# Tuning a minibinder against a TetR-type protein, one mutation at a time

Our starting design is a 66-residue helical minibinder that rests mainly on its first and third helices. Its target is an HTH tetR-type domain-containing protein from Pseudomonadota.

Target sequence: MVYPSKTNRDTIISATLSLVEREGAEALTLRRLAAEIGVTANAIYRYFRSLEVLVAAAADAVAKRLHNFVESSMANWPPALPPDQRVRRLLMLHGEFTTNNPSLYRILFSASREAEAELPTPHWRGQLFLQSMNIIAPLVSPSDATLATTTFWSLMHGIWELRRAGVLKDKGQDAIDDYAFEALIRGVHR

Starting design: MRELTPEERAIEVLRRAERALNDGDDDELAFLARQAKREDDPAGQSFLDAVEQFAGPERLARYLRR

Co-folded model of the target and the binder:
């Protein structure tokens, strides 16, 4: 095996996402990734002291993709779009991302708090959370903004898990999303 | 200059925090956290909870030390 003279943090993260996209998150090991890039596992270790830290960096890269997907759609939103319709579109965009990128979405929430502590800050998970919060906050009392945003993320994740497990497969895919949206809106308008 | 309602102030903090993250401006994020702590109102507490969620309790503690 020839040691490559040029590998770096971004190349390793990109290869990680590519491997996960092709073969699923369960395919990700340091050995498999090293083979994918054409380096030794030790070369990866120089940038990421553990697989857990690499997974945290990969999760952050997925958060960037989701953030940018939402941002590019928001650029086309009418200026007068009402706040509740902004939240509905946010929910639909997250649903579209998870449908089109199920293996990457699985990575997004895989990181431990300890592994995340090694990421540089600011980081894309924070930006993704604040993006959602800025869209949701006009709809709610200011004291509820974090809880409402957390509830939005919890609903999206729960729906994704049930859909992936096949529990929702033969129902209209929009019906549960619509019900979750209406439940969220009614709940924050106390 | 027109006074901002509490709701408008809370939204402004979120906009500034988002810009601070985009710019890598950790000092601004820390300033916003300290301001929220000093004001000690429910909107400020909501913002501090958000910072703890995305940055972690140790980093929030560092922001608040000054």
């Amino acid at each position: 095996m020839v040691y490559p003279s040029k590998t770096n943090r971004d190349t390793i993260i990109s290869a990680t996402l590519s491997l996960v996209e092709r073969e699923g998150a369960e395919a990700l090991t340091l050995r498999r990734l090293a083979a994918e890039i054409g380096v030794t596992a030790n070369a990866i270790y120089r940038y990421f002291r553990s697989l857990e830290v690499l997974v945290a960096a990969a999760a952050d890269a997925v958060a960037k993709r989701l953030h940018n997907f939402v941002e590019s759609s928001m650029a086309n939103w009418p200026p007068a779009l009402p706040p509740d319709q902004r939240v509905r579109r946010l929910l639909m965009l997250h649903g579209e991302f998870t449908t089109n990128n199920p293996s990457l979405y699985r990575i997004l929430f895989s990181a431990s708090r300890e592994a995340e502590a090694e990421l540089p800050t600011p980081h894309w998970r924070g930006q993704l959370f604040l993006q959602s919060m800025n869209i949701i906050a006009p709809l709610v009392s200011p004291s509820d903004a974090t809880l409402a945003t957390t509830t939005f993320w919890s609903l999206m994740h729960g729906i994704w898990e049930l859909r992936r497990a096949g529990v929702l497969k033969d129902k209209g895919q929009d019906a549960i999303d619509d019900y979750a949206f209406e439940a969220l809106i009614r709940g924050v308008h106390r | 200059m027109r006074e901002l309602t509490p709701e408008e102030r809370a939204i402004e903090v979120l906009r500034r925090a988002e810009r601070a993250l985009n710019d890598g401006d950790d000092d601004e994020l820390a300033f916003l956290a300290r301001q929220a702590k000093r004001e000690d109102d429910p909107a400020g507490q909501s913002f501090l909870d958000a910072v703890e969620q995305f940055a972690g309790p140790e980093r929030l503690a560092r922001y608040l030390r000054r």

The binder's helix 1 runs along the target from Pro142, past Asn134 and Leu130, to Pro122. Helix 3 lies beside it, meeting the target's Ser143, Thr146, Phe129 and Gly126, among others.

All structures and binding effects here are computed predictions, not measurements. Each trial makes one mutation in the baseline, meaning the best design so far.

## 1. E18M

The binder's Glu18, in helix 1, hydrogen-bonds to the target's Asn134 but sits near the like-charged Glu71. Which way does predicted affinity move with E18M?

Sharply downward. The variant has no reliable binding pose. Methionine removes the charge repulsion but cannot make the same hydrogen bond, which may be the more important of the two.

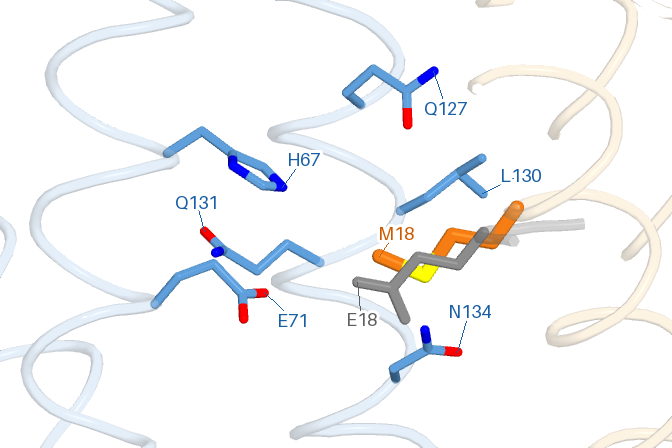
E18M near the target's Glu71, Leu130 and Asn134, with the old side chain gray, the new one orange and target residues blue. Dashes in these pictures mark polar contacts in a single prediction; only those that persist from model to model count as bonds in the text.

## 2. F54T

The binder's Phe54, in helix 3, lies against the target's Gly126 and Leu130. True or false: F54T is predicted to favor binding?

False; predicted binding weakens. Threonine keeps the target's Gly126 and trades Leu130 for Phe129, while the binder's Ser46 gains a hydrogen bond to the backbone of the target's Pro142. Glycine has no side chain, so it leaves a surface that a broad ring probably covers better than threonine can.

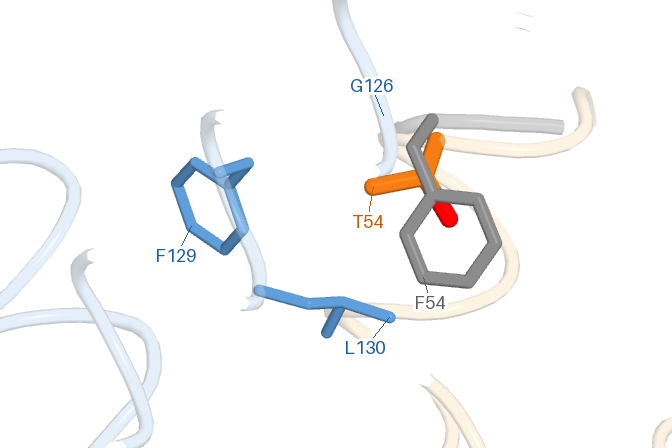
F54T beside the target's Gly126, Phe129 and Leu130.

## 3. I11L

In helix 1, the binder's Ile11 touches the target's Pro138. After I11L, does predicted binding go down?

No, it goes up, and I11L enters the baseline. Leucine reaches the target's Ala137 as well as Pro138, and the backbone of the binder's Arg15 gains a hydrogen bond to the target's Asn134. Leucine branches farther from the backbone than isoleucine, which may suit both the helix and this small nonpolar patch.

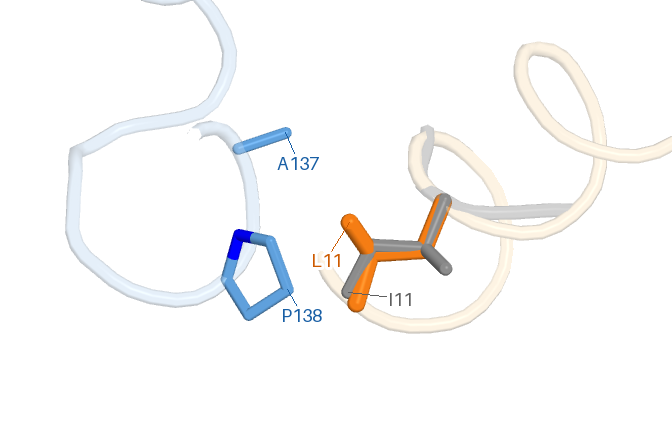
I11L next to the target's Ala137 and Pro138.

## 4. F54M

The binder's Phe54 still covers the target's Gly126 and Leu130. What would you expect from F54M?

A large decline in predicted binding. Methionine touches the same two target residues, so the contacts alone don't explain it. Perhaps a flexible chain cannot replace a flat, rigid ring, even though both are hydrophobic.

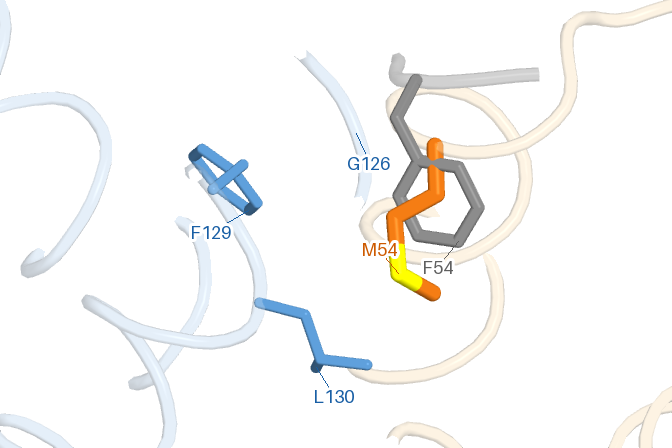
F54M with the target's Gly126, Phe129 and Leu130.

## 5. F47H

The binder's Phe47, in helix 3, only grazes the target's Thr146. Is F47H a gain, a loss or a wash?

A heavy predicted loss, with no dependable pose for the complex. So faint a contact hardly accounts for that. Phe47 may instead support the binder's own core, where a smaller, polar histidine would fit poorly.

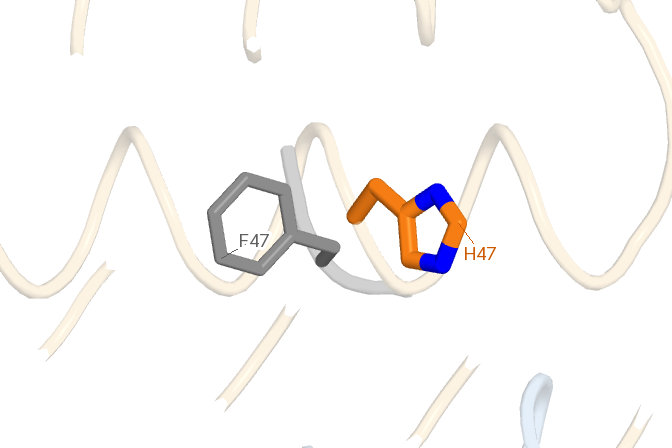
F47H, with no target residue close enough to be drawn.

## 6. L21H

The binder's Leu21, in helix 1, nestles against the target's Pro122, Gly126, Gln127 and Leu130, and its backbone hydrogen-bonds to Gln127. Does L21H help or hurt?

It helps predicted binding and joins I11L in the baseline. Histidine swaps the target's Pro122 for His123, keeps the other neighbors and bonds to Gln127 through its side chain. The binder's Glu18 and Asn22 gain backbone hydrogen bonds to that glutamine, and Asn22 also packs against it, though the binder's Gln53 loses a bond to the target's Thr150. A compact ring that both packs and hydrogen-bonds seems well matched to this partly polar site.

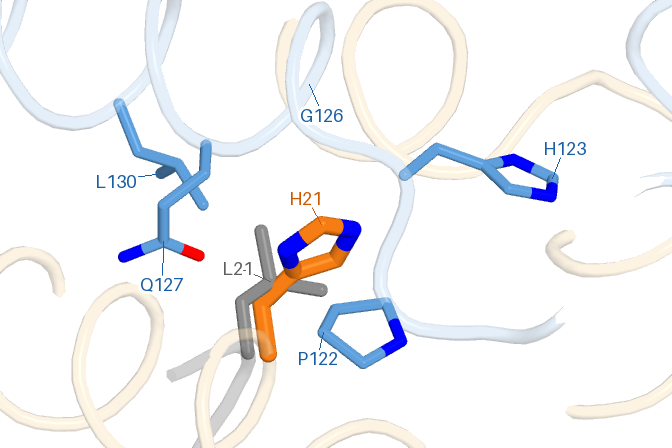
L21H among the target's Pro122, His123, Gly126, Gln127 and Leu130.

## 7. R15D

The binder's Arg15, in helix 1, bonds to the target's Asn134 through its backbone. Where does R15D send predicted affinity?

Far downward, and no convincing pose emerges. A backbone contact doesn't directly explain this sensitivity to the side chain. Aspartate is a poor helix former and puts a negative charge one turn from the binder's Glu18, so it may unsettle this stretch.

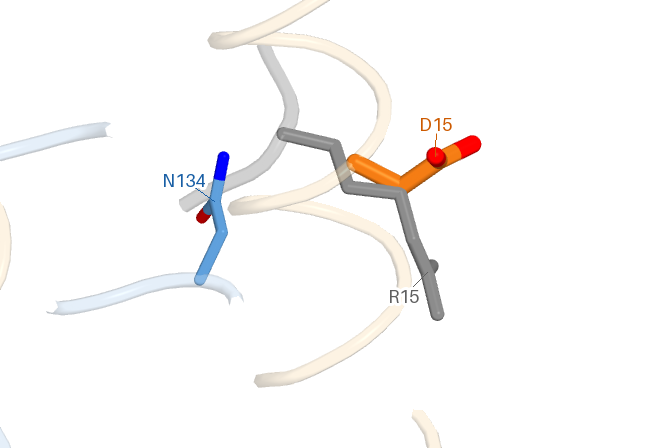
R15D near the target's Asn134.

## 8. P42V

Early in helix 3, the binder's Pro42 now just brushes the target's Ser143. True or false: P42V should strengthen binding?

False; it is predicted to disfavor binding strongly, and the pose becomes uncertain. The light contact offers little explanation. Proline often suits the start of a helix, and valine may set up helix 3 less well.

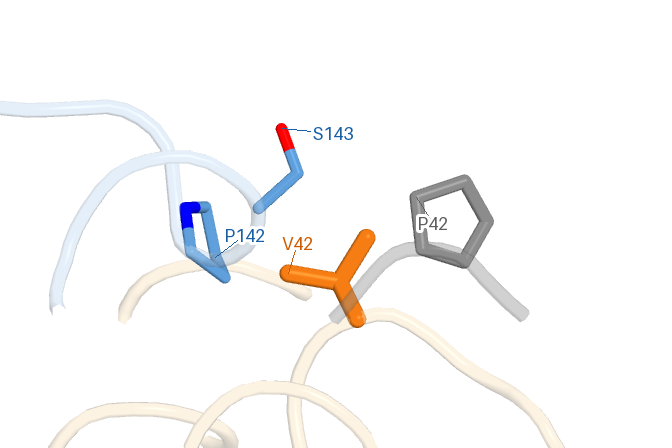
P42V laid onto the earlier design's pose, by the target's Pro142 and Ser143.

## 9. A17L

The binder's Ala17, in helix 1, makes only glancing contact with the target's Leu130. Does A17L bring predicted binding down?

Yes, a long way. Leucine does pack against the target's Leu130, but the binder's Glu18, His21 and Asn22 all lose their hydrogen bonds to the target's Gln127. The added bulk probably nudges helix 1 out of position, so one new hydrophobic contact costs a whole polar network.

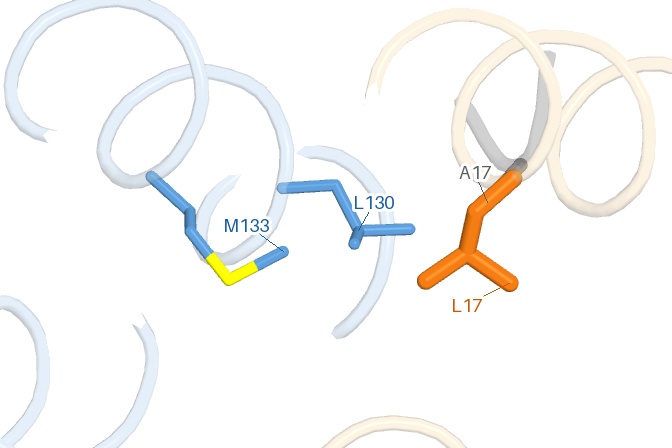
A17L facing the target's Leu130 and Met133.

## 10. N22H

The binder's Asn22, in helix 1, leans on the target's Gln127 and forms a backbone hydrogen bond with it. What outcome would you anticipate for N22H?

An improvement in predicted binding, so N22H is carried forward with I11L and L21H. Histidine preserves both contacts and also reaches the target's Trp124. Its ring likely gives the tryptophan a packing surface that the smaller asparagine could not.

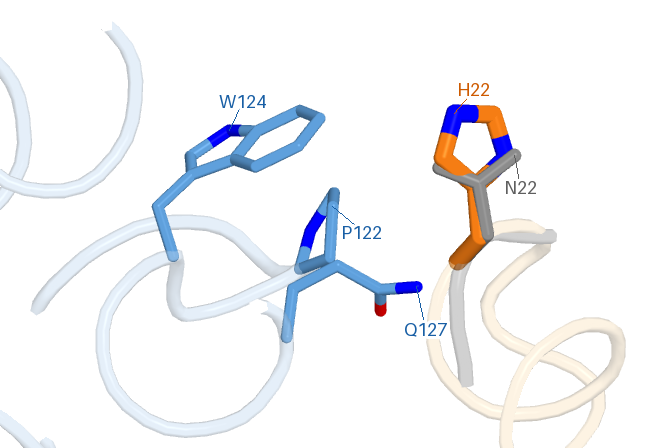
N22H with the target's Pro122, Trp124 and Gln127.

## 11. Q35N

The binder's Gln35 sits in helix 2 and has no lasting contact with the target. Gain, loss or wash for Q35N?

A wash in predicted binding, and the baseline stays as it is. Asparagine makes no consistent contact either. Shortening a polar side chain away from the interface apparently matters little here.

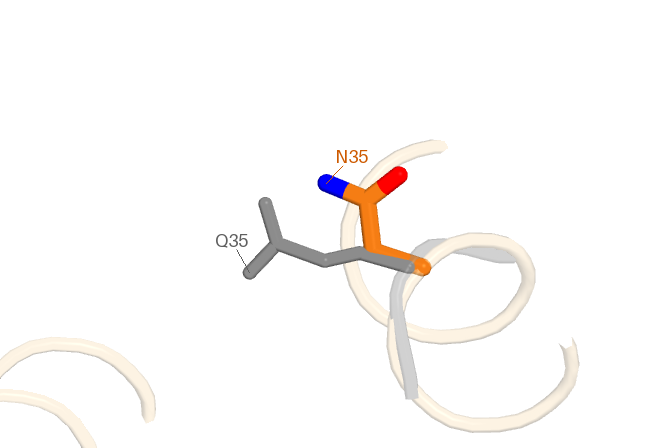
Q35N, with no target residue near enough to be drawn.

## 12. G56H

The binder's Gly56, in the loop after helix 3, barely reaches the target's Arg113. Would G56H help or hurt?

It hurts predicted binding badly, leaving no trustworthy pose. Glycine allows backbone angles that other residues resist, so the loop may need it to turn. Histidine could also crowd the nearby target surface, but the contacts can't settle this.

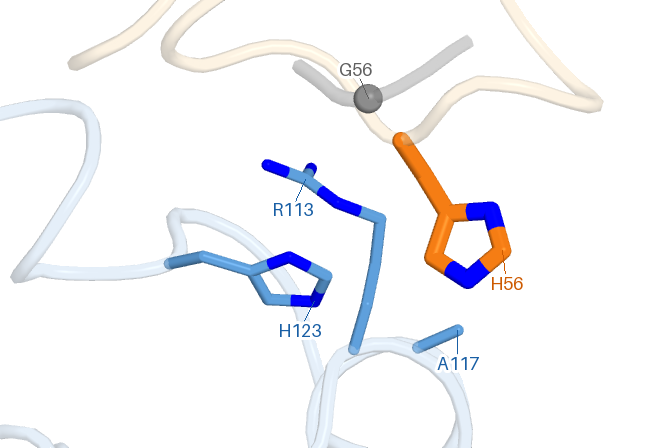
G56H laid onto the earlier design's pose, near the target's Arg113, Ala117 and His123.

## 13. E18A

The binder's Glu18 still bonds to the target's Asn134 and lies near Glu71. It now also packs against the target's Leu130 and makes a backbone bond to Gln127. In which direction does E18A move predicted affinity?

Downward. Alanine keeps the target's Leu130 and Gln127, but both the repulsion from Glu71 and the bond to Asn134 disappear. Together with E18M, this suggests that the hydrogen bond is worth more than the nearby like charge costs.

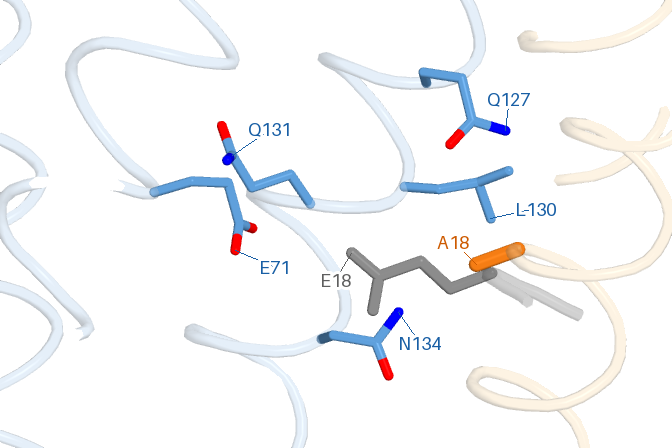
E18A amid the target's Glu71, Gln127, Leu130 and Asn134.

## 14. F54P

The binder's Phe54 continues to rest on the target's Gly126 and Leu130. True or false: F54P is expected to favor binding?

False; predicted binding falls steeply, and no credible pose is found. Proline removes the aromatic ring, as threonine and methionine did. It also lacks the backbone NH that a helix uses for hydrogen bonding, so it may distort helix 3.

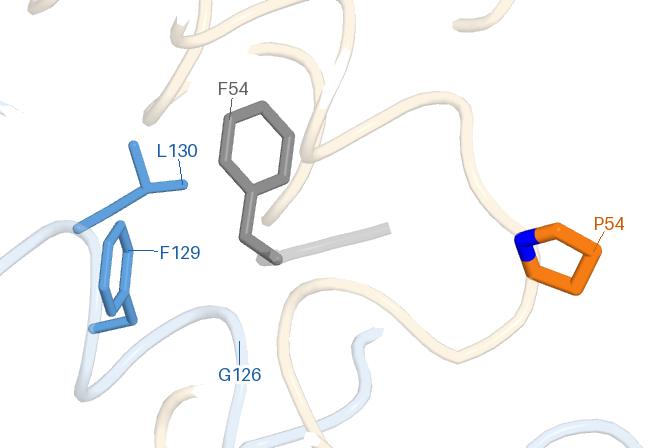
F54P laid onto the earlier design's pose, beside the target's Gly126, Phe129 and Leu130.

## 15. H21W

The binder's His21 touches the target's His123, Gly126, Gln127 and Leu130, and hydrogen-bonds to Gln127. Does predicted binding drop with H21W?

Yes, sharply. Tryptophan still packs against the target's Gly126, Gln127 and Leu130, but bonds to the backbone of His123 instead of to Gln127. Farther off, the binder's Glu7 and Ala43 lose the target's Pro142, and the binder's Ala50 loses the target's Met133. The binder's Pro42 does settle against the target's Ser143. Such distant changes suggest that the larger ring tilts the whole binder.

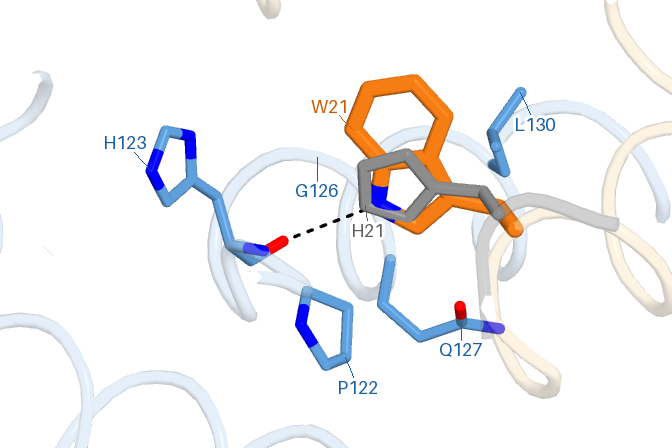
H21W among the target's Pro122, His123, Gly126, Gln127 and Leu130.

## 16. H22T

The binder's His22 lies against the target's Trp124 and Gln127, with a backbone bond to the glutamine. What would you expect H22T to do?

Predicted binding declines. Threonine retains the backbone bond and adds a side-chain bond to the target's Gln127, but no longer packs against that residue or Trp124. The ring's packing appears more valuable here than an extra hydrogen bond.

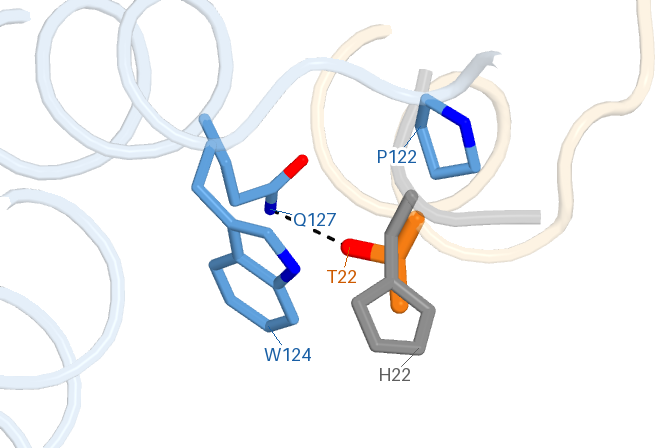
H22T with the target's Pro122, Trp124 and Gln127.

## 17. P57V

The binder's Pro57, at the start of helix 4, skims the target's Arg113. Is P57V a gain, a loss or a wash?

A wash: predicted binding is about level, and the mutation is not kept. Valine has no stable contact with the target, so the faint touch on Arg113 probably contributes little.

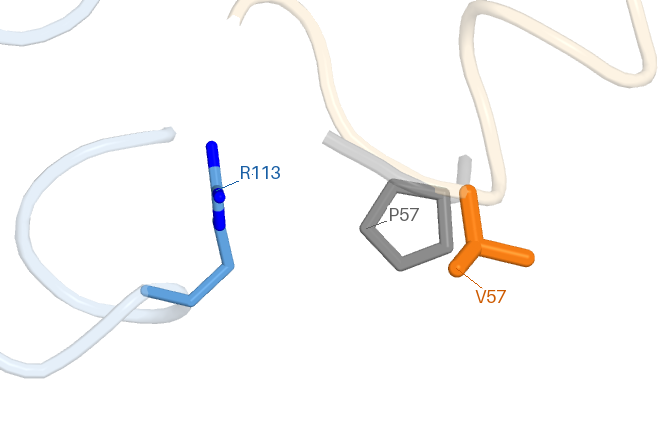
P57V near the target's Arg113.

## What this target wants from a binder

The best design carries I11L, L21H and N22H, all in helix 1. Its modelled interface is confident, and it is predicted to bind far better than the starting design.

Final design: MRELTPEERALEVLRRAERAHHDGDDDELAFLARQAKREDDPAGQSFLDAVEQFAGPERLARYLRR

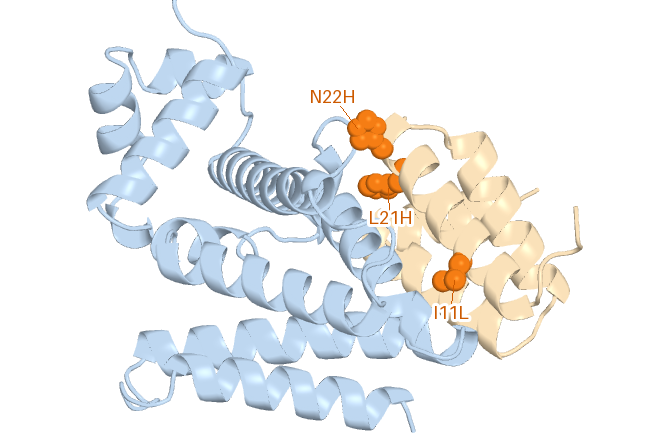
The whole final complex, with the target pale blue, the binder pale orange and the side chains that differ from the start as orange spheres.

On the binder's helix 1, the predictions favor leucine at position 11, against the target's Ala137 and Pro138, and glutamate at 18, bonding to the target's Asn134 despite the nearby Glu71. They favor histidine at 21, to pack around and bond to the target's Gln127, and at 22, to reach the target's Trp124. On helix 3, they favor phenylalanine at 54, over the target's Gly126 and Leu130.

Other modelled contacts were never varied, so their ideal side chains are unknown. These include the binder's Glu7, Ala10 and Ala43 on the target's Pro142, Leu14 and Ala50 on the target's Met133, and Ser46 bonding to the target's Thr146.

The predictions argue against extra bulk at binder position 17, an oversized ring at 21, aspartate at 15, and giving up the polar side chain at 18 or the ring at 22 or 54. They also favor keeping the binder's Pro42, Phe47 and Gly56, which scarcely touch the target but may hold the binder in shape.